Nanobody design against a Burkholderiales Nif11 domain protein

The target is a Nif11 domain-containing protein from Burkholderiales, possibly just one domain of it. The site spans helices and loops, mixing hydrophobic and acidic side chains. All structures and binding effects here are computed, not measured.

Target sequence: MSQAVTAFRKFANDNPEVQRELIQITEAAQGFDLTALTALAQRENFNISVQELEAFMAEMADNDELSDFELEMVAAGTPIVCGNTGL

Starting nanobody: QVQLVESGGGSVQAGGSLRLSCAASGYTSSIIAMAWFRQAPGKGDERVAVILPKSGRTNYADSVKGRFTISQDNAKNTVYLQMNSLKPEDTALYYCASMTLEDHNVGFNNWGQGTQVTVSS

This is the structural model for those sequences.
């Protein structure tokens, strides 16, 4: 996992306003919008590429040290309409 | 392609227990997370429980903490939801889903058909 991704994770885990914004982005996209997440990180001066974030997401299942916030991010990708028509 | 098949739903009286199963097949090495969701009549979808299969980390909705347990059998590519102390408000169609990375998208891209749980008072 890159140093930039590690630093951004620590920043996000320490900042409730950032956490709320990340959750809102993920809920709105009904998934992890890597472009939008990367753009937020760059706005906060973390130089993360989409490829670095993608590599982290691929490793996420192996990460014993995921925070409760990061598990909530997994949940936030839930579609509004589950397995049926778009009502 | 991941295919998910739920089983174990049914009718039970309040205070009872049920165990749901979700068998995954296909490209299961791509699975980042497995989750149970439910859809009650007149309500939006609710995430019930999440498990990260490789690490075993779990997370629960507050409404089910202490009553429901998500677990796995990696040899069978199967995830379970043990539901104890069931209440009428747990009545819902329960879905399992898998989170995968597909073409730079991470999300719950694969869903089962659902299994009905009905809890009578």
């Amino acid at each position: 996992m890159s140093q930039a991704v590690t630093a951004f994770r620590k920043f996000a885990n320490d900042n409730p306003e950032v956490q709320r914004e990340l959750i809102q982005i993920t809920e709105a996209a009904q998934g992890f919008d890597l472009t939008a997440l990367t753009a937020l990180a760059q706005r906060e001066n973390f130089n993360i590429s989409v490829q670095e974030l993608e590599a982290f997401m691929a490793e996420m299942a192996d990460n014993d040290e995921l925070s409760d916030f990061e598990l909530e991010m997994v949940a936030a990708g839930t579609p509004i309409v589950c397995g049926n028509t778009g009502l | 392609q991941v295919q998910l098949v739920e089983s174990g739903g049914g009718s039970v009286q309040a205070g009872g227990s049920l165990r749901l199963s979700c068998a995954a097949s296909g490209y299961t090495s791509s699975i980042i997370a497995m989750a149970w969701f439910r859809q009650a009549p007149g309500k939006g979808d609710e995430r019930v429980a999440v498990i990260l299969p490789k690490s075993g980390r779990t997370n629960y909705a507050d409404s089910v903490k202490g009553r429901f347990t998500i677990s796995q059998d990696n040899a069978k590519n199967t995830v379970y939801l043990q539901m104890n102390s069931l209440k009428p408000e747990d009545t819902a169609l329960y879905y399992c889903a898998s989170m995968t990375l597909e073409d730079h998208n991470v999300g719950f891209n694969n869903w089962g058909q659902g299994t009905q749980v009905t809890v009578s008072s």

The binder is a 121-residue VHH that begins without a reliable pose. Numbering is sequential along each chain, and every swap is in the binder.

Round 1. Against the starting design, L101M is predicted to leave binding about unchanged. This CDR3 swap trades one hydrophobic side chain for a more flexible one. Neither version docks convincingly, so there are no contacts to compare, and L101 stays.

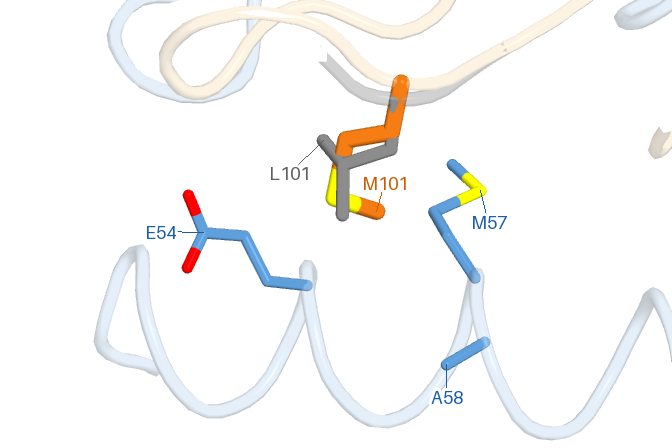
L101M near target E54, M57 and A58, with the old side chain gray, the new one orange and target residues blue. Dashes in these pictures mark polar contacts in a single prediction; the text goes by what most predictions agree on, which may be fewer bonds.

Round 2. With R57Q/G107S, the binder is expected to bind more readily, and both swaps carry forward. A credible pose appears: Q57 in CDR2 rests against target E65 and L66 and hydrogen-bonds to the L66 backbone. S107 in CDR3 only grazes target Q30 and G31. Glutamine makes the fuller contact, but neither swap is tested alone.

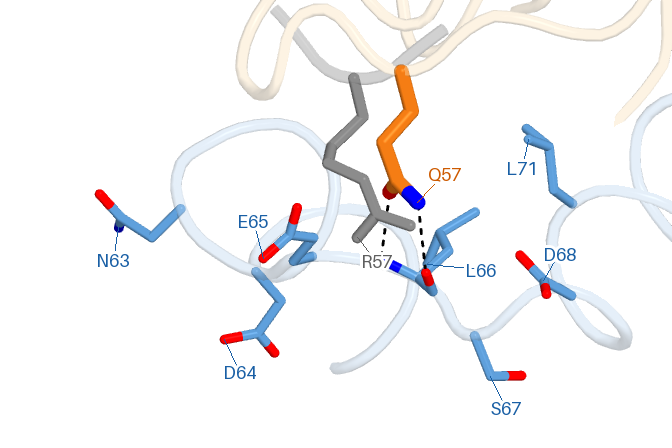
R57Q beside target E65, L66 and L71.

Round 3. The F108Y variant should bind about the same, so F108 stays. In CDR3, phenylalanine brushes target V74, G77 and T78, while tyrosine packs against the last two and hydrogen-bonds to the V74 backbone. Elsewhere the binder gains contacts with target A75 and L71 and loses one with V81, for no net predicted benefit.

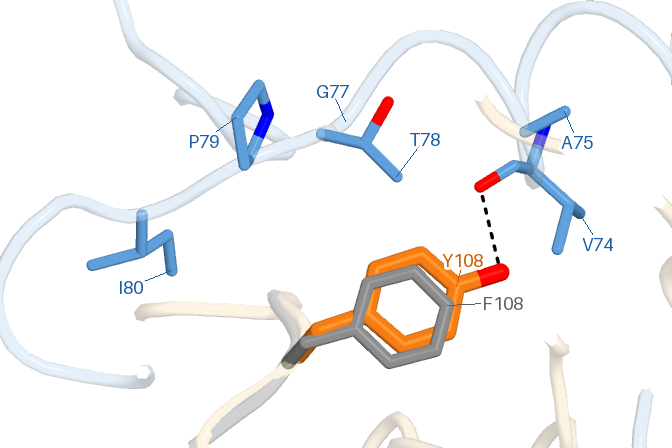
F108Y beside target V74, G77 and T78.

Round 4. The predicted effect of Q57R/N105D on affinity is detrimental, and the pair is dropped. Q57 had held target E65 and L66, and N105 in CDR3 had hydrogen-bonded to the backbone of target F32. Now no reliable pose remains, and either swap could be responsible.

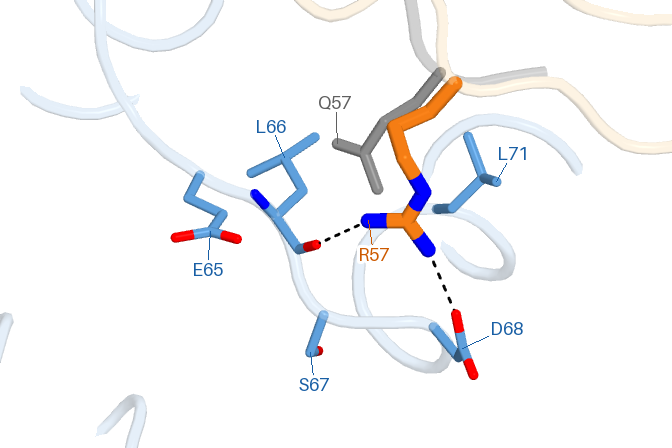
Q57R near target E65, L66 and L71.

Round 5. Against the best design so far, D103G is predicted to give a better binder, and it is kept. The CDR3 aspartate has no stable target contact, and glycine merely skims target E54. Contacts explain little here; removing a negative charge near an acidic surface, or freeing the loop, may help.

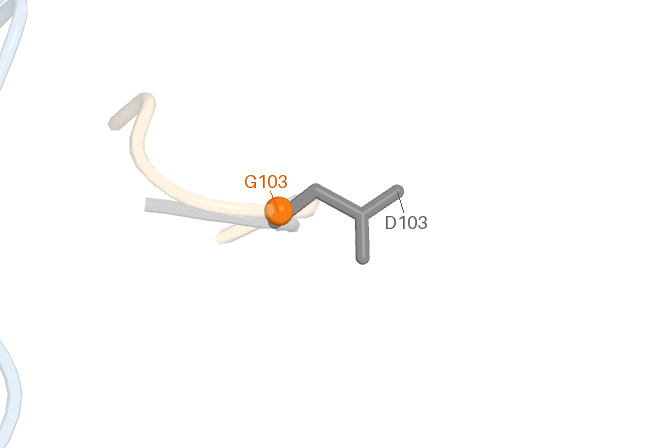
D103G, with no target residue close enough to be drawn.

Round 6. With Q57R/V106L, the binder is expected to bind far less readily, and both swaps are discarded. The model no longer settles on a pose. Gone are Q57's contacts with target E65, L66 and L71, along with CDR3 V106's backbone hydrogen bond to target F32 and its packing against F32 and M57.

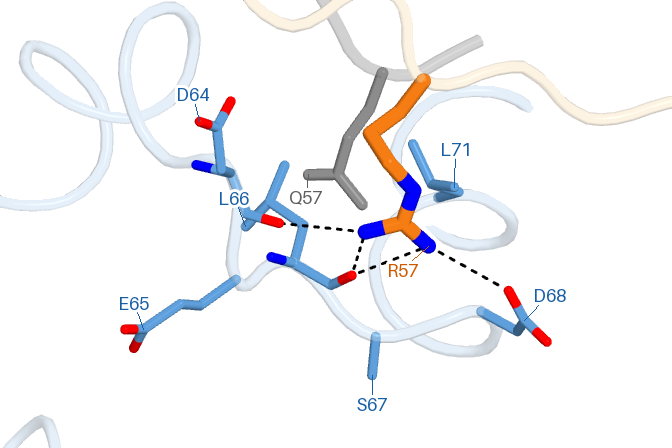
Q57R near target D64, E65, L66 and L71.

Round 7. The A33M/K54R variant should bind worse, and it is set aside. Beforehand, A33 in CDR1 lightly touches target V74, and K54 in CDR2 lies against target D62. Afterward the pose is uncertain. Both replacements are larger, so crowding is possible but unproven.

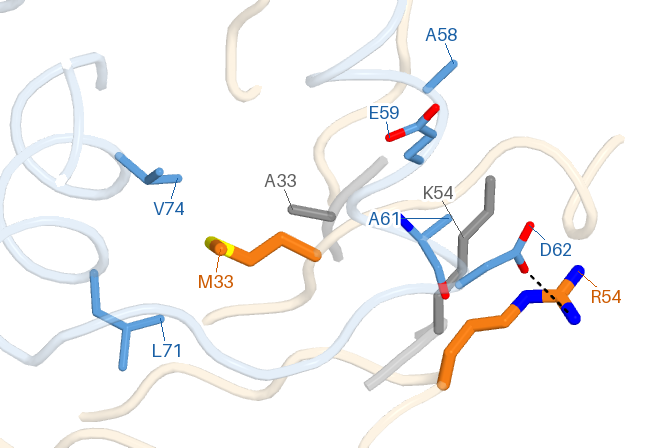
K54R/A33M near target A61, D62, L71 and V74.

Round 8. The predicted effect of N105Y on affinity is beneficial, and it carries forward. Asparagine by now makes only glancing contact with target F32 and D33. Tyrosine covers target A29, G31, F32 and D33 and hydrogen-bonds to the backbones of A29 and Q30. A broad ring with a polar tip seems well suited to this exposed stretch of backbone.

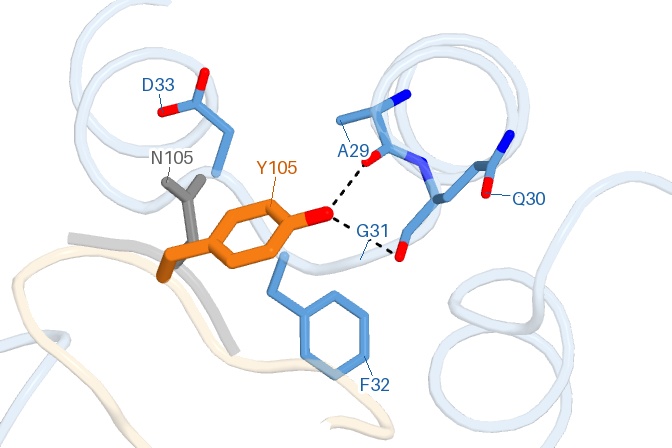
N105Y beside target A29, Q30, G31, F32 and D33.

Round 9. Against the best design so far, I32V/K54E is predicted to give a poorer binder, and it is not kept. Either side chain at CDR1 position 32 packs against target M60. K54, however, forms a salt bridge with target D62, whereas glutamate puts a like charge beside it. Repulsion is a plausible cause, though the pose also shifts and the swaps are not separated.

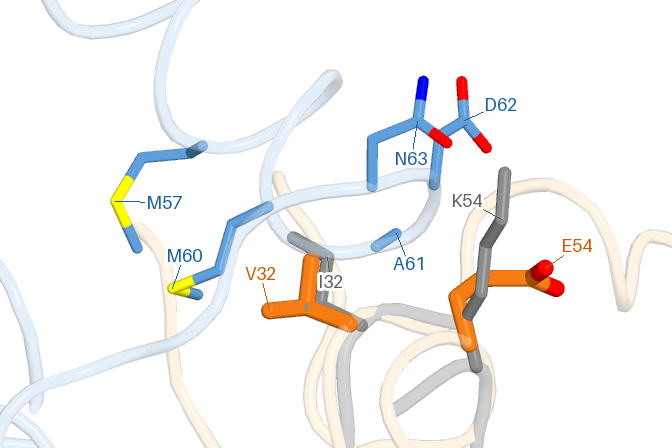
K54E/I32V near target M60, A61 and D62.

Round 10. With H104Y/V106T, both in CDR3, the binder is expected to bind less readily, so neither stays. Tyrosine keeps histidine's backbone bond to target L34 and its contact with target V50, but hydrogen-bonds to Q51 instead of E54. Threonine retains valine's contacts with target F32 and loses L34 and M57, perhaps because a hydroxyl suits that hydrophobic patch poorly. The pose shifts, and new contacts with target A58 and T78 do not compensate.

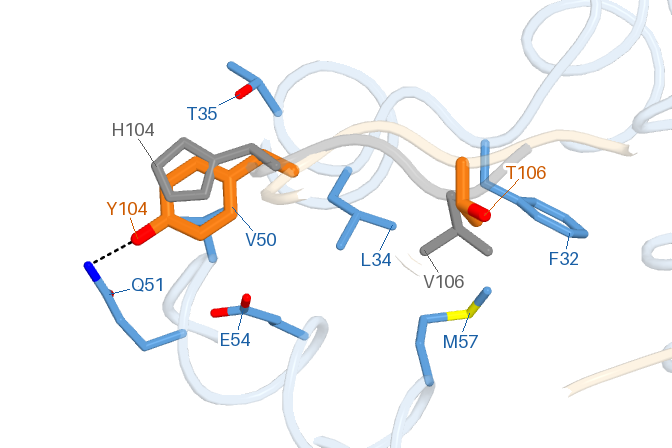
H104Y/V106T near target F32, L34, Q51, E54 and M57.

Round 11. The K54G/N59V variant should bind better, and both CDR2 swaps are kept. Glycine gives up the salt bridge to target D62 and only skims target residues 60 to 63. Valine packs against target L71, where asparagine had just brushed A75. Binder M99 loses contact with target V74. The new hydrophobic contact may help; in any case, the salt bridge is dispensable in this pairing.

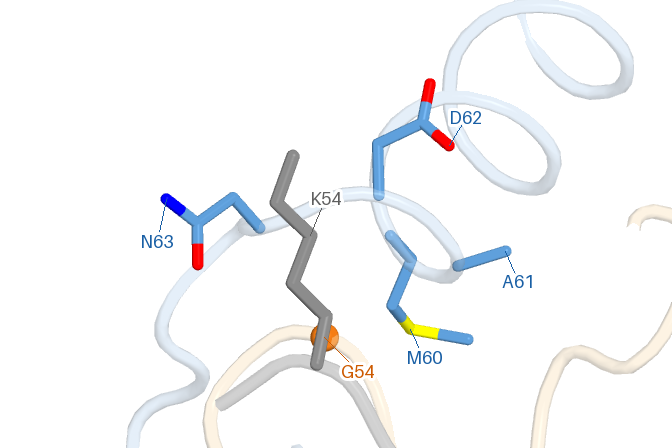
K54G beside target M60, A61, D62 and N63.

Round 12. The predicted effect of Q57R/V106L, applied to this newer design, is strongly detrimental, and it is rejected again. This time a pose survives. Arginine hydrogen-bonds to the target backbone at D64 and L66 but loses glutamine's packing against E65 and L66. Leucine keeps target F32 and M57 but loses L34. CDR2 gains backbone bonds to target A61, while binder I32 and L52 lose target M57 and L66, respectively. The added hydrogen bonds apparently cannot replace the lost packing.

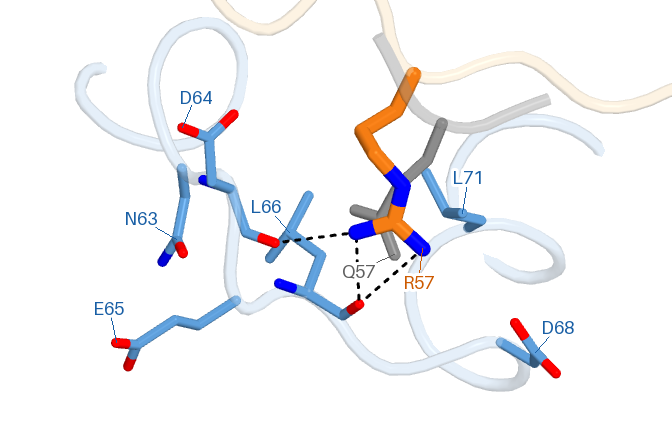
Q57R beside target D64, E65, L66 and L71.

Round 13. Against the best design so far, V50I/N109L is predicted to give a better binder, and both carry forward. In CDR2, isoleucine's extra carbon turns a faint touch on target V74 into packing. CDR3 position 109 has no lasting target contact either way. Binder S107 gains a hydrogen bond to the target Q30 backbone, while Y105 leaves target D33. Better filling at V74 is a reasonable explanation, though an indirect effect of L109 remains possible.

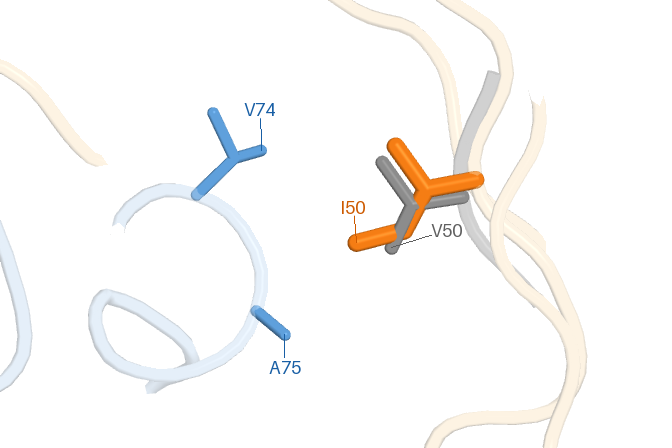
V50I beside target V74 and A75.

Round 14. With G54F/L101R, the binder is expected to bind much as before, so the design stands. Phenylalanine loses the backbone hydrogen bond that G54 now makes with target A61, and only grazes M60 and D62. Arginine keeps leucine's contact with target E54 and adds a salt bridge, while binder V106 loses target L34. Gains and losses may cancel.

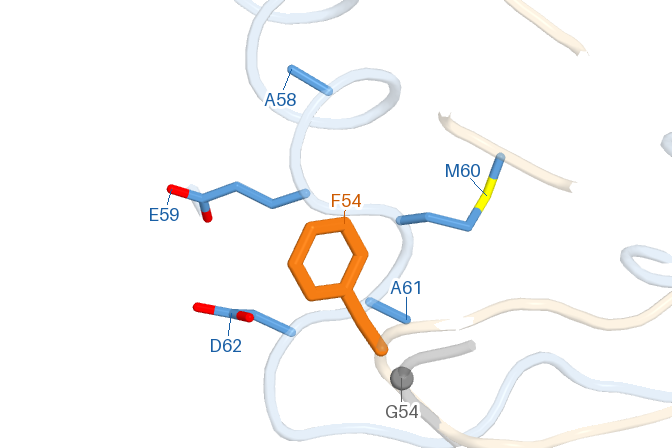
G54F near target M60, A61 and D62.

Round 15. The Q57K/V59N variant should bind worse, and it is dropped. Lysine keeps glutamine's contacts with target L66 and L71, including the backbone bond, but loses E65. Asparagine still meets target L71, though as a polar partner for a hydrophobic residue. Binder M99 trades target F32 for V74, and added CDR2 contacts with target A75 and L71 do not offset the decline.

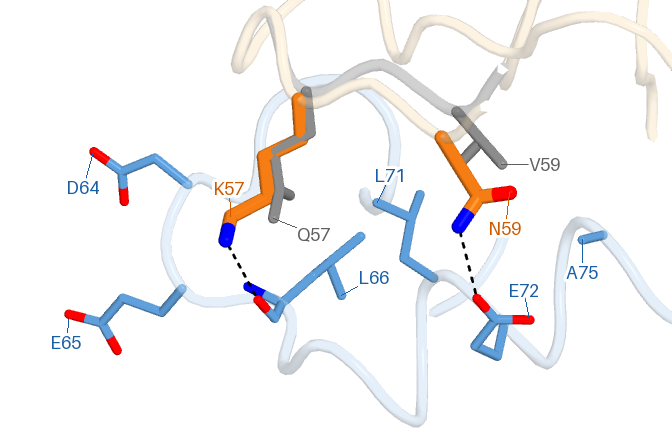
Q57K/V59N beside target E65, L66, L71 and A75.

Round 16. The predicted effect of Q57L/S107I on affinity is strongly detrimental, and neither is kept. Both swaps remove a hydrogen bond to the target backbone, at L66 and Q30 respectively. Leucine touches only L66, and isoleucine just brushes Q30 and G31. Binder Y105 loses target A29 and L52 loses target L66, while framework R47 gains contacts with target A75, T78 and I80. Both positions probably need polar side chains.

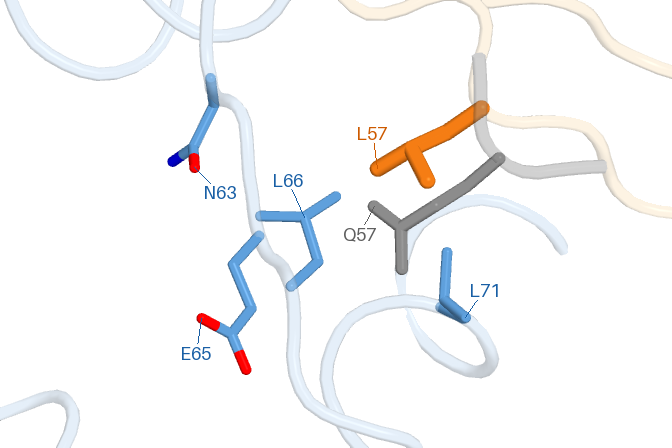
Q57L beside target E65, L66 and L71.

The best design overall comes from round 13 and carries V50I/K54G/R57Q/N59V/D103G/N105Y/G107S/N109L. It has a confidently modelled interface and is predicted to bind far better than the start.

Final nanobody: QVQLVESGGGSVQAGGSLRLSCAASGYTSSIIAMAWFRQAPGKGDERVAIILPGSGQTVYADSVKGRFTISQDNAKNTVYLQMNSLKPEDTALYYCASMTLEGHYVSFLNWGQGTQVTVSS

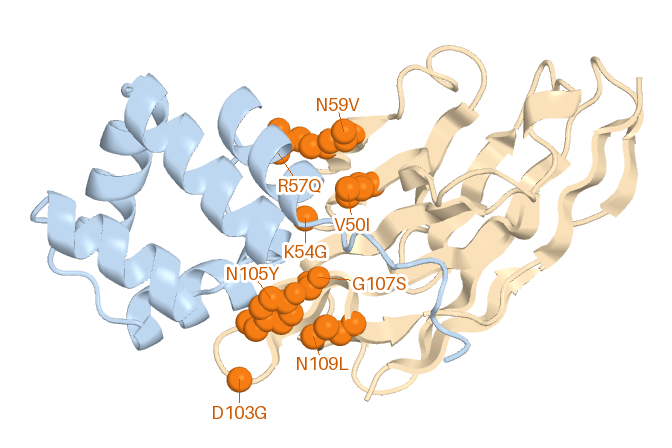
The whole final complex, with the target pale blue, the binder pale orange and side chains that differ from the start as orange spheres.

The predictions favor a binder that pairs hydrogen bonds to the target backbone with closely fitted hydrophobic packing. In CDR3, they favor tyrosine at 105 over target A29 to F32, a small polar serine at 107 for the Q30 backbone, and glycine at 103. H104 bonds to target L34 and E54, and V106 fits against target F32, L34 and M57.

In CDR2, they favor neutral, polar glutamine at 57 for target E65, L66 and L71, with branched hydrophobic residues at 50 and 59 for target V74 and L71. Glycine suffices at 54. Binder I32 covers target M57, A58 and M60, and framework F37, D45, R47, Y95 and W111, untested here, meet the target loop from T78 to T85.

The predictions disfavor arginine, lysine or leucine at binder position 57, a larger or polar residue at 106, and an acid facing target D62, although all of these are tested only in pairs. Despite the acidic surface, salt bridges to target D62 or E54 show no clear predicted advantage.